# Side-chain swaps in an antibody Fv against an archaeal ACT domain

The site on this ACT domain-containing protein from a Candidatus Bathyarchaeota archaeon posed a problem of mixed chemistry. A helix with exposed nonpolar side chains lay between a proline-bearing loop and a strand offering charges and backbone groups. A binder had to cover the greasy surface while accommodating its polar borders.

Target sequence: MFILLSSSNGKITIPIRELNIDDGCFLVYKHGKKLMLKRIGDLNDVVVYVRVQVNNVPGIKANVMLKLAEYSELKTAKFEEKGEEIIIHLVVKVIDNNFFRKISDDLRETLHVKKCDISILNHSLD

Starting antibody Fv: VH: QVQLVQSGAEVKKPGASVKVSCETSGYISRDYAISWVRQAPGHGLEWMGWISLSDGDTNYAQKLQGRVTMTTDTSTSTAYMELRSLRSDDTAVYYCARMFKFLRIILYWGQGTLVTVSS VL: DIQMTQSPSSVSASVGDRVTITCRASQGISIELAWFQHKPGKAPKLLIYAGSMLWSGVPSRFSGSGSGTDFTLTISSLQPEDFATYYCQQYDSEPLTFGQGTRLEIK

The predicted pose of the binder on its target:
Amino acid sequence: MFILLSSSNGKITIPIRELNIDDGCFLVYKHGKKLMLKRIGDLNDVVVYVRVQVNNVPGIKANVMLKLAEYSELKTAKFEEKGEEIIIHLVVKVIDNNFFRKISDDLRETLHVKKCDISILNHSLD
Amino acid sequence: QVQLVQSGAEVKKPGASVKVSCETSGYISRDYAISWVRQAPGHGLEWMGWISLSDGDTNYAQKLQGRVTMTTDTSTSTAYMELRSLRSDDTAVYYCARMFKFLRIILYWGQGTLVTVSS
Amino acid sequence: DIQMTQSPSSVSASVGDRVTITCRASQGISIELAWFQHKPGKAPKLLIYAGSMLWSGVPSRFSGSGSGTDFTLTISSLQPEDFATYYCQQYDSEPLTFGQGTRLEIK
Repeated sequence: MFILLSSSNGKITIPIRELNIDDGCFLVYKHGKKLMLKRIGDLNDVVVYVRVQVNNVPGIKANVMLKLAEYSELKTAKFEEKGEEIIIHLVVKVIDNNFFRKISDDLRETLHVKKCDISILNHSLD
Repeated sequence: QVQLVQSGAEVKKPGASVKVSCETSGYISRDYAISWVRQAPGHGLEWMGWISLSDGDTNYAQKLQGRVTMTTDTSTSTAYMELRSLRSDDTAVYYCARMFKFLRIILYWGQGTLVTVSS
Repeated sequence: DIQMTQSPSSVSASVGDRVTITCRASQGISIELAWFQHKPGKAPKLLIYAGSMLWSGVPSRFSGSGSGTDFTLTISSLQPEDFATYYCQQYDSEPLTFGQGTRLEIK
């Protein structure tokens, strides 16, 4: 089944029900020259973007991912290596009520973590 | 704290089957699987395979293909490992372990279940 | 399959000693190596992952190093509770494989 869509004012509307895709929370990102749409949860799920700046030491990526996996389900991870530092970009679905209370402190207390920014991804309106 | 609680010791005859249970605490996430590892008396640890808690996908060690079945019951947060056509060299302590799937890192282990296969 | 070879097979040491255990992989595994402590009748415990990362709650006297094929676990000041068998384990590829173990005995 094919659906042809046209953009309007820099936006496209996707009739997901006609494609037999359930309502929910979708992550939209660019993969190469493709636009990717991934259903990552239900409408009530809390989805968080976590940005962690770390020293580039062996195993640090695994350490950060394991800490986040204690309170959340990992959806994407992207690594930006800048010589002696790595910027770790994570999108997670919150699964534990303690996430917001504990994860910032846990990450900041981790050896080689220089900075940690945490933000809830709000639904795009329109 | 993550806890894995396994079923009790079993004594079996050659040719029989055994099914070991592993109850895990906490939320089931797609990030984790249950890995099964055994240790025969006087031997090292041998990986048997893993099962995904969220969708039931399995990956078995090639040595055990055809003899092992791993299942889950998500309503009880329990994983099962069944080993069929038992031989005396299947006598071992069987461990379940919680594995971080993305990296295949084993994090937490159950207490172990002794299975004795004797004629 | 990736064979993991530990050395030595056993070590006798006194409280306060520095103990070093080595692990060699039959092919390169980058840093995809873990160390476990196993005491009789107890569940094995994770000590080190990614070659050198200390697991939560593990005493800082434990450390790991290495990459590629050669890895080392070090206990900087041996304590009575460190009597155990130690295993390395690669997780670079399936099947997951373990070293044969190193038994640490306290004099």

All structures and outcomes were computed, not measured, with changes in binding inferred from how a predictive model rated each variant's interface. Each trial was compared with the template, the best design up to that point. Numbering runs sequentially along each chain, with H: marking the heavy chain, L: the light chain and no prefix the target.

## H:F100L

The H:F100L swap was expected to hurt binding and was dropped. In CDR-H3, H:Phe100 had rested against Met65, Leu66 and Ala69 of the helix and Leu74 of the strand. The leucine variant could not be docked reliably, suggesting that a smaller aliphatic group failed to span this nonpolar patch.

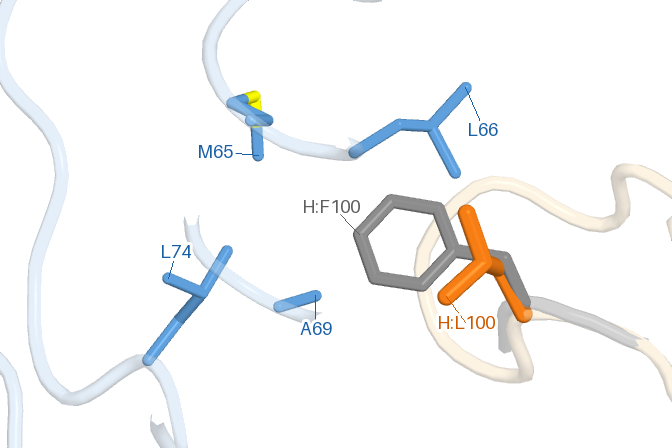
H:F100L overlaid on the template's pose, with the old side chain gray, the new one orange and target Met65, Leu66, Ala69 and Leu74 blue. These views use one predicted model apiece and draw its polar contacts as dashes; the text goes by what most predictions agree on, which may be fewer bonds.

## H:F102W

H:F102W was expected to help, and it entered the template. Tryptophan kept this CDR-H3 position's contacts with Met65 and Leu74 and added Lys75 and Thr76, although L:Met53 lost touch with Ile60. The larger ring probably buried more of the strand.

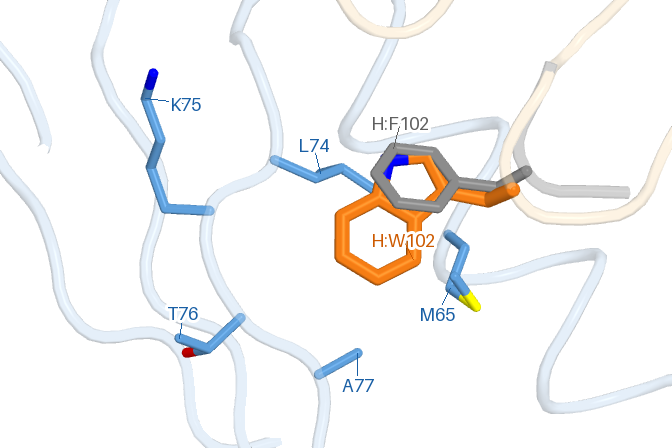
H:F102W beside Met65, Leu74, Lys75, Thr76 and Ala77.

## H:D31A + H:F100L + H:L103I

Together, H:D31A + H:F100L + H:L103I were expected to hurt greatly and were rejected. No dependable pose emerged. Alanine removed the CDR-H1 carboxylate that had hydrogen-bonded to the Leu74 backbone, while isoleucine reshaped the side chain facing Ala62. H:F100L had been unfavorable alone, but the shares of the other swaps were unknown.

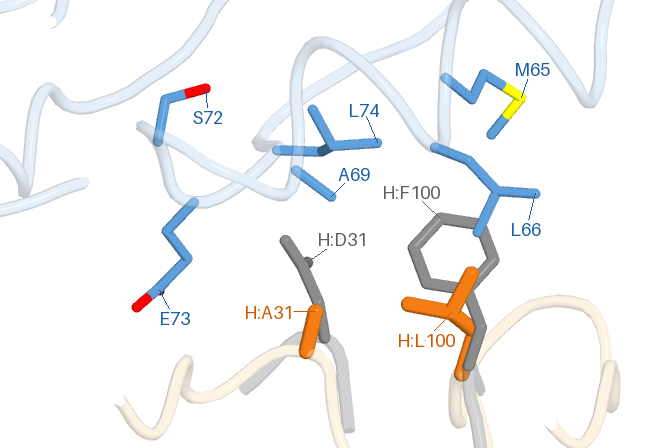
H:F100L and H:D31A overlaid on the template's pose near Met65, Leu66, Ala69, Glu73 and Leu74.

## L:M53Q

The model expected L:M53Q to hurt, so methionine stayed. L:Met53, in CDR-L2, had lain against Gly59 and Asn63. Glutamine still touched Gly59 and hydrogen-bonded to Asn63 and the Pro58 backbone. These bonds may not have repaid the cost of stripping water from an amide.

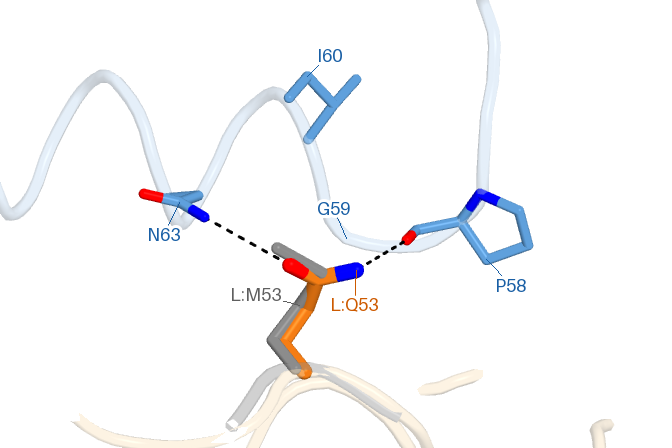
L:M53Q with Pro58, Gly59, Ile60 and Asn63.

## H:D31N + L:S52N + L:M53Q

H:D31N + L:S52N + L:M53Q was also expected to hurt and was set aside. H:Asn31 kept the Leu74 backbone bond and added bonds to the Ala69 and Ser72 backbones. L:Asn52, like serine, only grazed Pro58, and L:Gln53 bonded to that residue's backbone.

Elsewhere, H:Leu103 reached Met65, but H:Tyr27 left Ile95, H:Ser29 left Glu73 and L:Tyr49 lost its bond to Asn63. Because L:M53Q was unfavorable alone, the result said little about either asparagine.

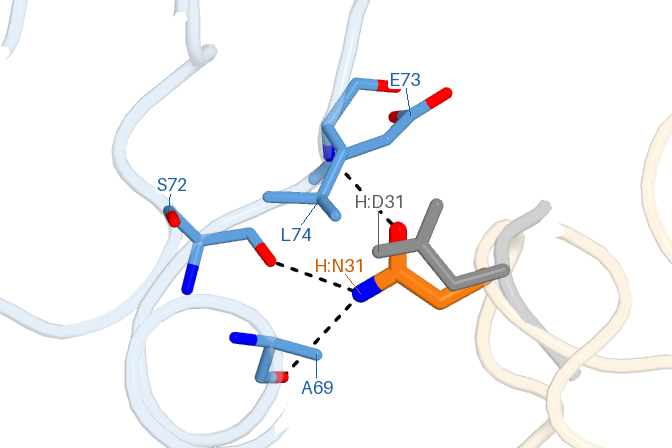
H:D31N beside Ala69, Ser72, Glu73 and Leu74.

## L:W55F

L:W55F was expected to make little difference and was not adopted. The CDR-L2 tryptophan had brushed Leu66, whereas phenylalanine made no lasting target contact. A new salt bridge from H:Arg30 to Glu73 and renewed contact between L:Met53 and Ile60 brought no evident net gain.

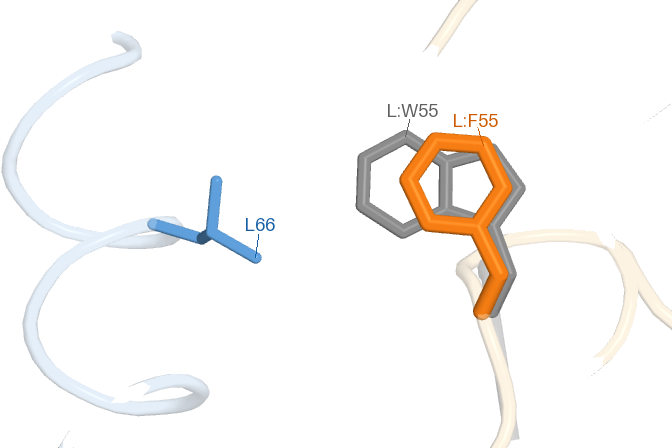
L:W55F near Leu66.

## H:R30L + H:F100Q + H:L103R

The combination H:R30L + H:F100Q + H:L103R was expected to hurt severely and was discarded. It replaced the arginine beside Glu73 with a hydrocarbon, the ring on the nonpolar patch with an amide, and the leucine on Ala62 with a charge. The complex had no trustworthy pose. Polar groups facing greasy surface were a plausible cause, though no swap was isolated.

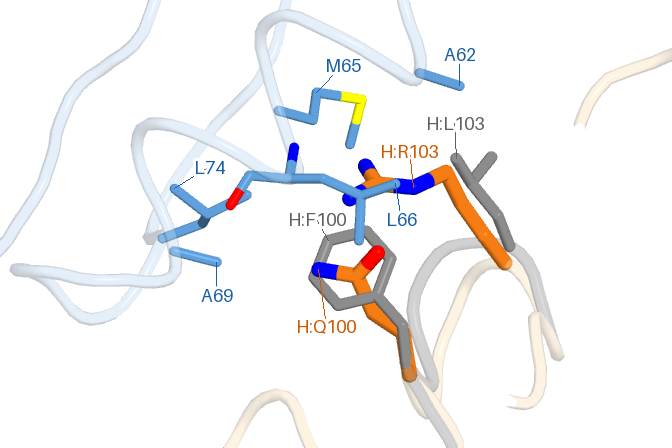
H:F100Q and H:L103R overlaid on the template's pose near Ala62, Met65, Leu66, Ala69 and Leu74.

## H:D31K + H:Y32L + H:L103I

H:D31K + H:Y32L + H:L103I was likewise expected to hurt badly, leaving the template unchanged. Its pose was too uncertain to assign contacts. Lysine could not accept a backbone hydrogen bond as aspartate had, leucine removed the aromatic ring near Ala69, and isoleucine altered the shape facing Ala62. Any of these could have contributed.

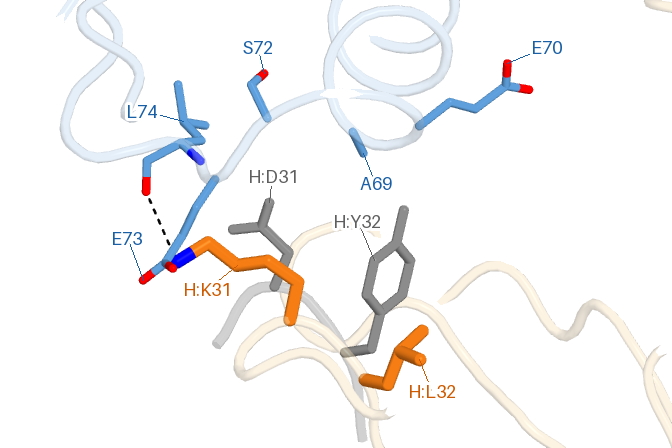
H:D31K and H:Y32L with Ala69, Glu70, Ser72, Glu73 and Leu74.

## L:I31N

In CDR-L1, L:I31N was expected to hurt and was not kept. Isoleucine had sat against Pro58, while asparagine only skimmed Pro58 and Gly59. The proline ring apparently preferred a hydrocarbon partner.

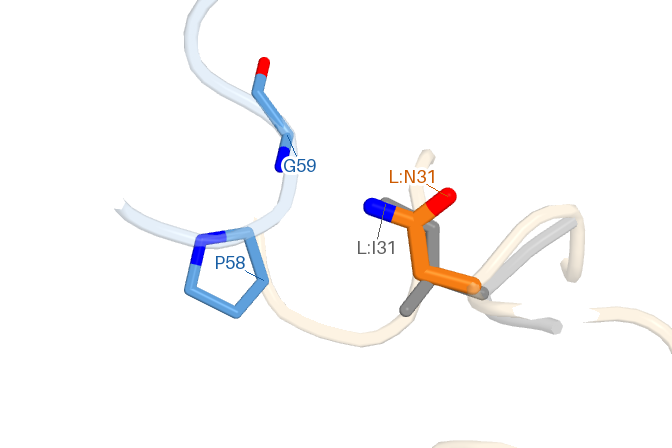
L:I31N beside Pro58 and Gly59.

## L:M53Y

Tyrosine in place of methionine, L:M53Y, was expected to hurt, and the template stood. It preserved the contacts with Gly59 and Asn63 and added hydrogen bonds to the Pro58 and Ile60 backbones. As with glutamine, extra bonds brought no predicted benefit, suggesting that a flexible, nonpolar side chain suited this spot better.

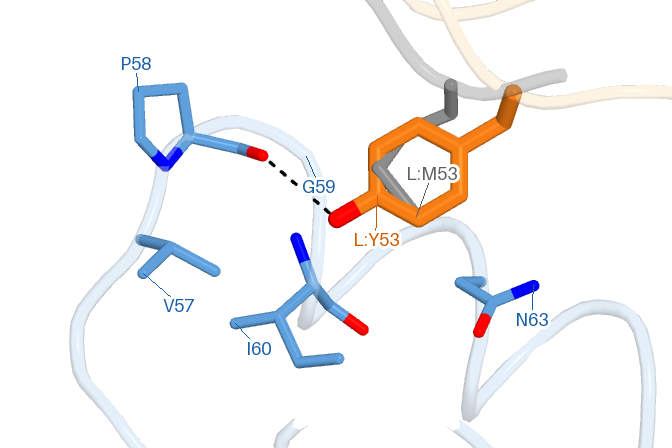
L:M53Y with Val57, Pro58, Gly59, Ile60 and Asn63.

## H:L103F

The H:L103F swap was expected to help and was carried forward. Leucine at this CDR-H3 position had reached only Ala62, but phenylalanine also covered Lys61 and Met65. Alanine's small side chain likely left room for a ring to lie along the helix.

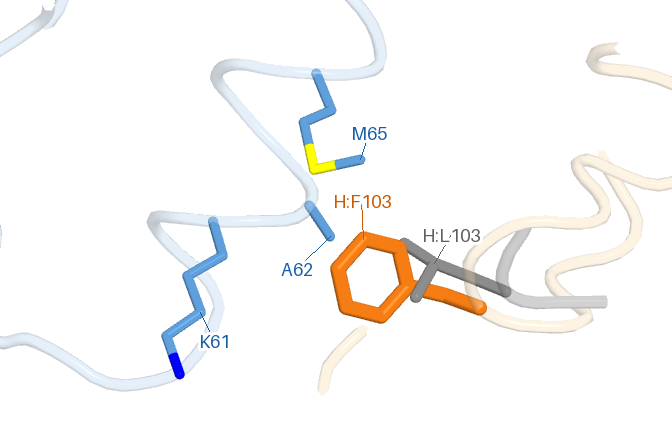
H:L103F against Lys61, Ala62 and Met65.

## H:S29R

H:S29R, in CDR-H1, was expected to hurt and was abandoned. Serine had only just reached Glu73, whereas arginine pressed against Glu73 and Ile95 and bonded to the Ala69 and Ser72 backbones. However, H:Tyr27 lost Ile95, H:Arg30 lost Glu73, and H:Asp31 came close to the like charge of Glu73. The long side chain seemed to gain its contacts at its neighbors' expense.

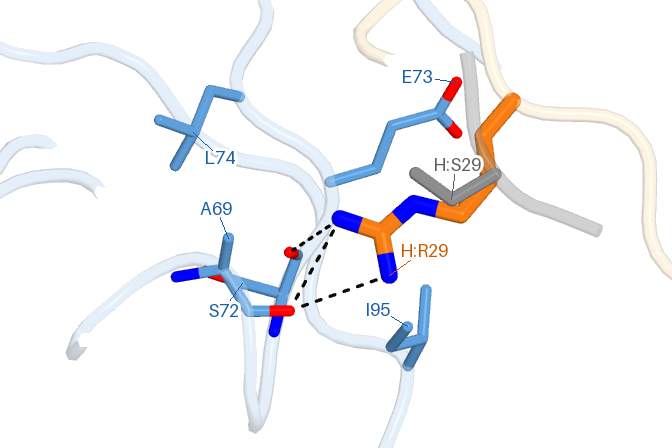
H:S29R among Ala69, Ser72, Glu73, Leu74 and Ile95.

## H:S29T + H:R30T + H:D31N

As a set, H:S29T + H:R30T + H:D31N was expected to help, and all three swaps joined the template. H:Thr29 settled against Glu73 more firmly than serine had. H:Thr30 hydrogen-bonded to Glu73 through both backbone and side chain, replacing an arginine that had sat near the positive Lys75. H:Asn31 exchanged aspartate's packing on Glu73 and Leu74 for contact with Ala69, and bonded to the Ser72 backbone as well as that of Leu74.

Short, neutral polar groups may have matched the strand while avoiding charge repulsion, but no single swap could be credited.

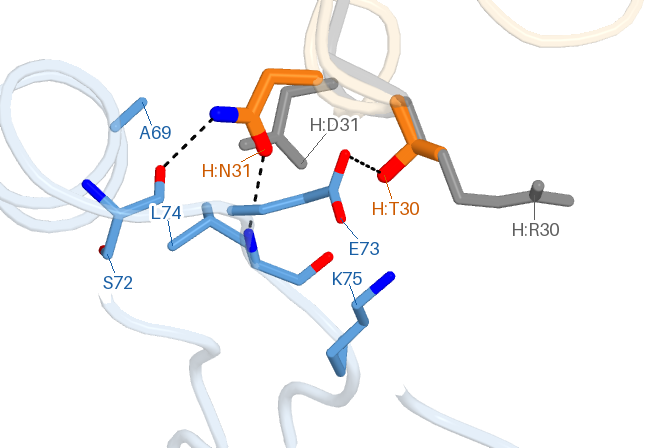
H:D31N and H:R30T with Ala69, Ser72, Glu73, Leu74 and Lys75.

## L:G51A

Little change was expected from L:G51A, and glycine was retained. Neither residue made a persistent target contact from this CDR-L2 position, so the added methyl group presumably had nothing to engage.

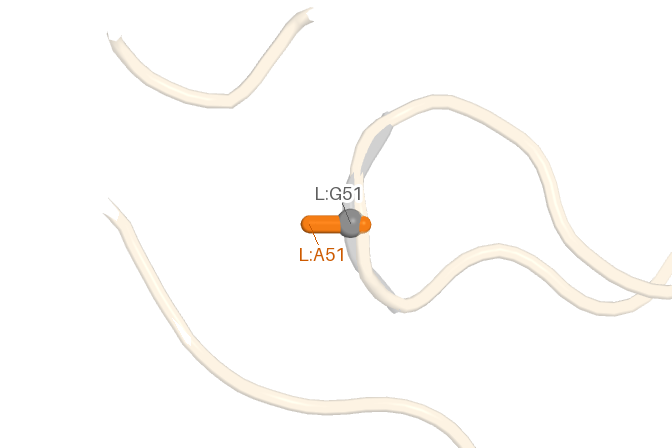
L:G51A, with no target residue close enough to be drawn.

## H:K101R

H:K101R was expected neither to help nor to hurt appreciably and was left out. The swap preserved a positive charge in CDR-H3, and neither side chain steadily touched the target. H:Tyr27 gained packing and a hydrogen bond with Asp96, to no clear effect.

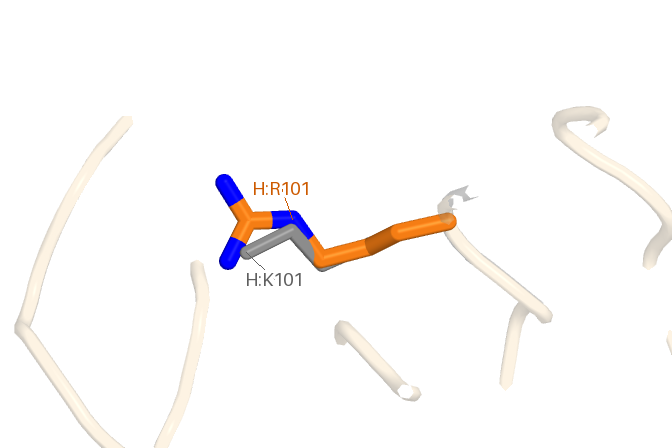
H:K101R, with no target residue within drawing range.

## H:Y32A

The H:Y32A swap was expected to hurt greatly, and tyrosine remained. H:Tyr32 had made only glancing contact with Ala69 and Glu70, and alanine made no steady contact. So small a loss did not explain the outcome. The ring may have braced the surrounding heavy-chain loops.

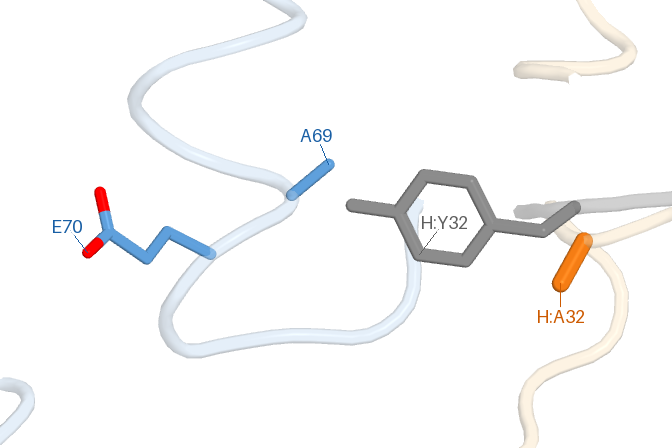
H:Y32A near Ala69 and Glu70.

## The final design

The best design combined H:S29T + H:R30T + H:D31N + H:F102W + H:L103F. It was predicted to bind far better than the starting Fv, with a confidently modelled interface.

Final sequence: VH: QVQLVQSGAEVKKPGASVKVSCETSGYITTNYAISWVRQAPGHGLEWMGWISLSDGDTNYAQKLQGRVTMTTDTSTSTAYMELRSLRSDDTAVYYCARMFKWFRIILYWGQGTLVTVSS VL: DIQMTQSPSSVSASVGDRVTITCRASQGISIELAWFQHKPGKAPKLLIYAGSMLWSGVPSRFSGSGSGTDFTLTISSLQPEDFATYYCQQYDSEPLTFGQGTRLEIK

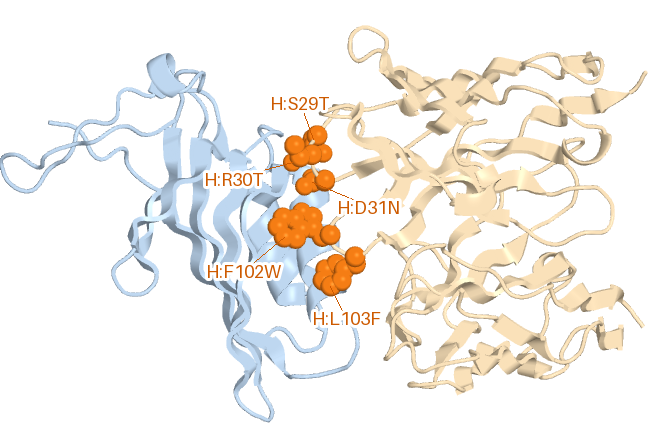
The final complex, with the target pale blue, the binder pale orange and the side chains changed from the start as orange spheres.

## What the predictions favored

The predictions favored large aromatic side chains over the nonpolar center: H:Phe100 on Met65, Leu66, Ala69 and Leu74, H:Trp102 from Met65 across Leu74 to Ala77, and H:Phe103 on Lys61, Ala62 and Met65. Along Ser72 to Leu74, they favored short, neutral polar residues at H:29 to H:31, judged as a group.

At the opposite border, nonpolar L:Ile31 was preferred on Pro58, and L:Met53 on Gly59 and Asn63. H:Tyr27 on Ile95, H:Leu107 and L:Trp55 on Leu66, and framework L:Tyr49 on Ala62, Asn63 and Leu66 completed the interface, although of these only L:Trp55 was varied, with little effect.

The changes to avoid were removing the ring at H:100 or H:32, placing arginine at H:29, and trading nonpolar contact at L:31 or L:53 for polar groups. Added hydrogen bonds alone did not ensure better predicted binding, and light target contact did not make a residue dispensable.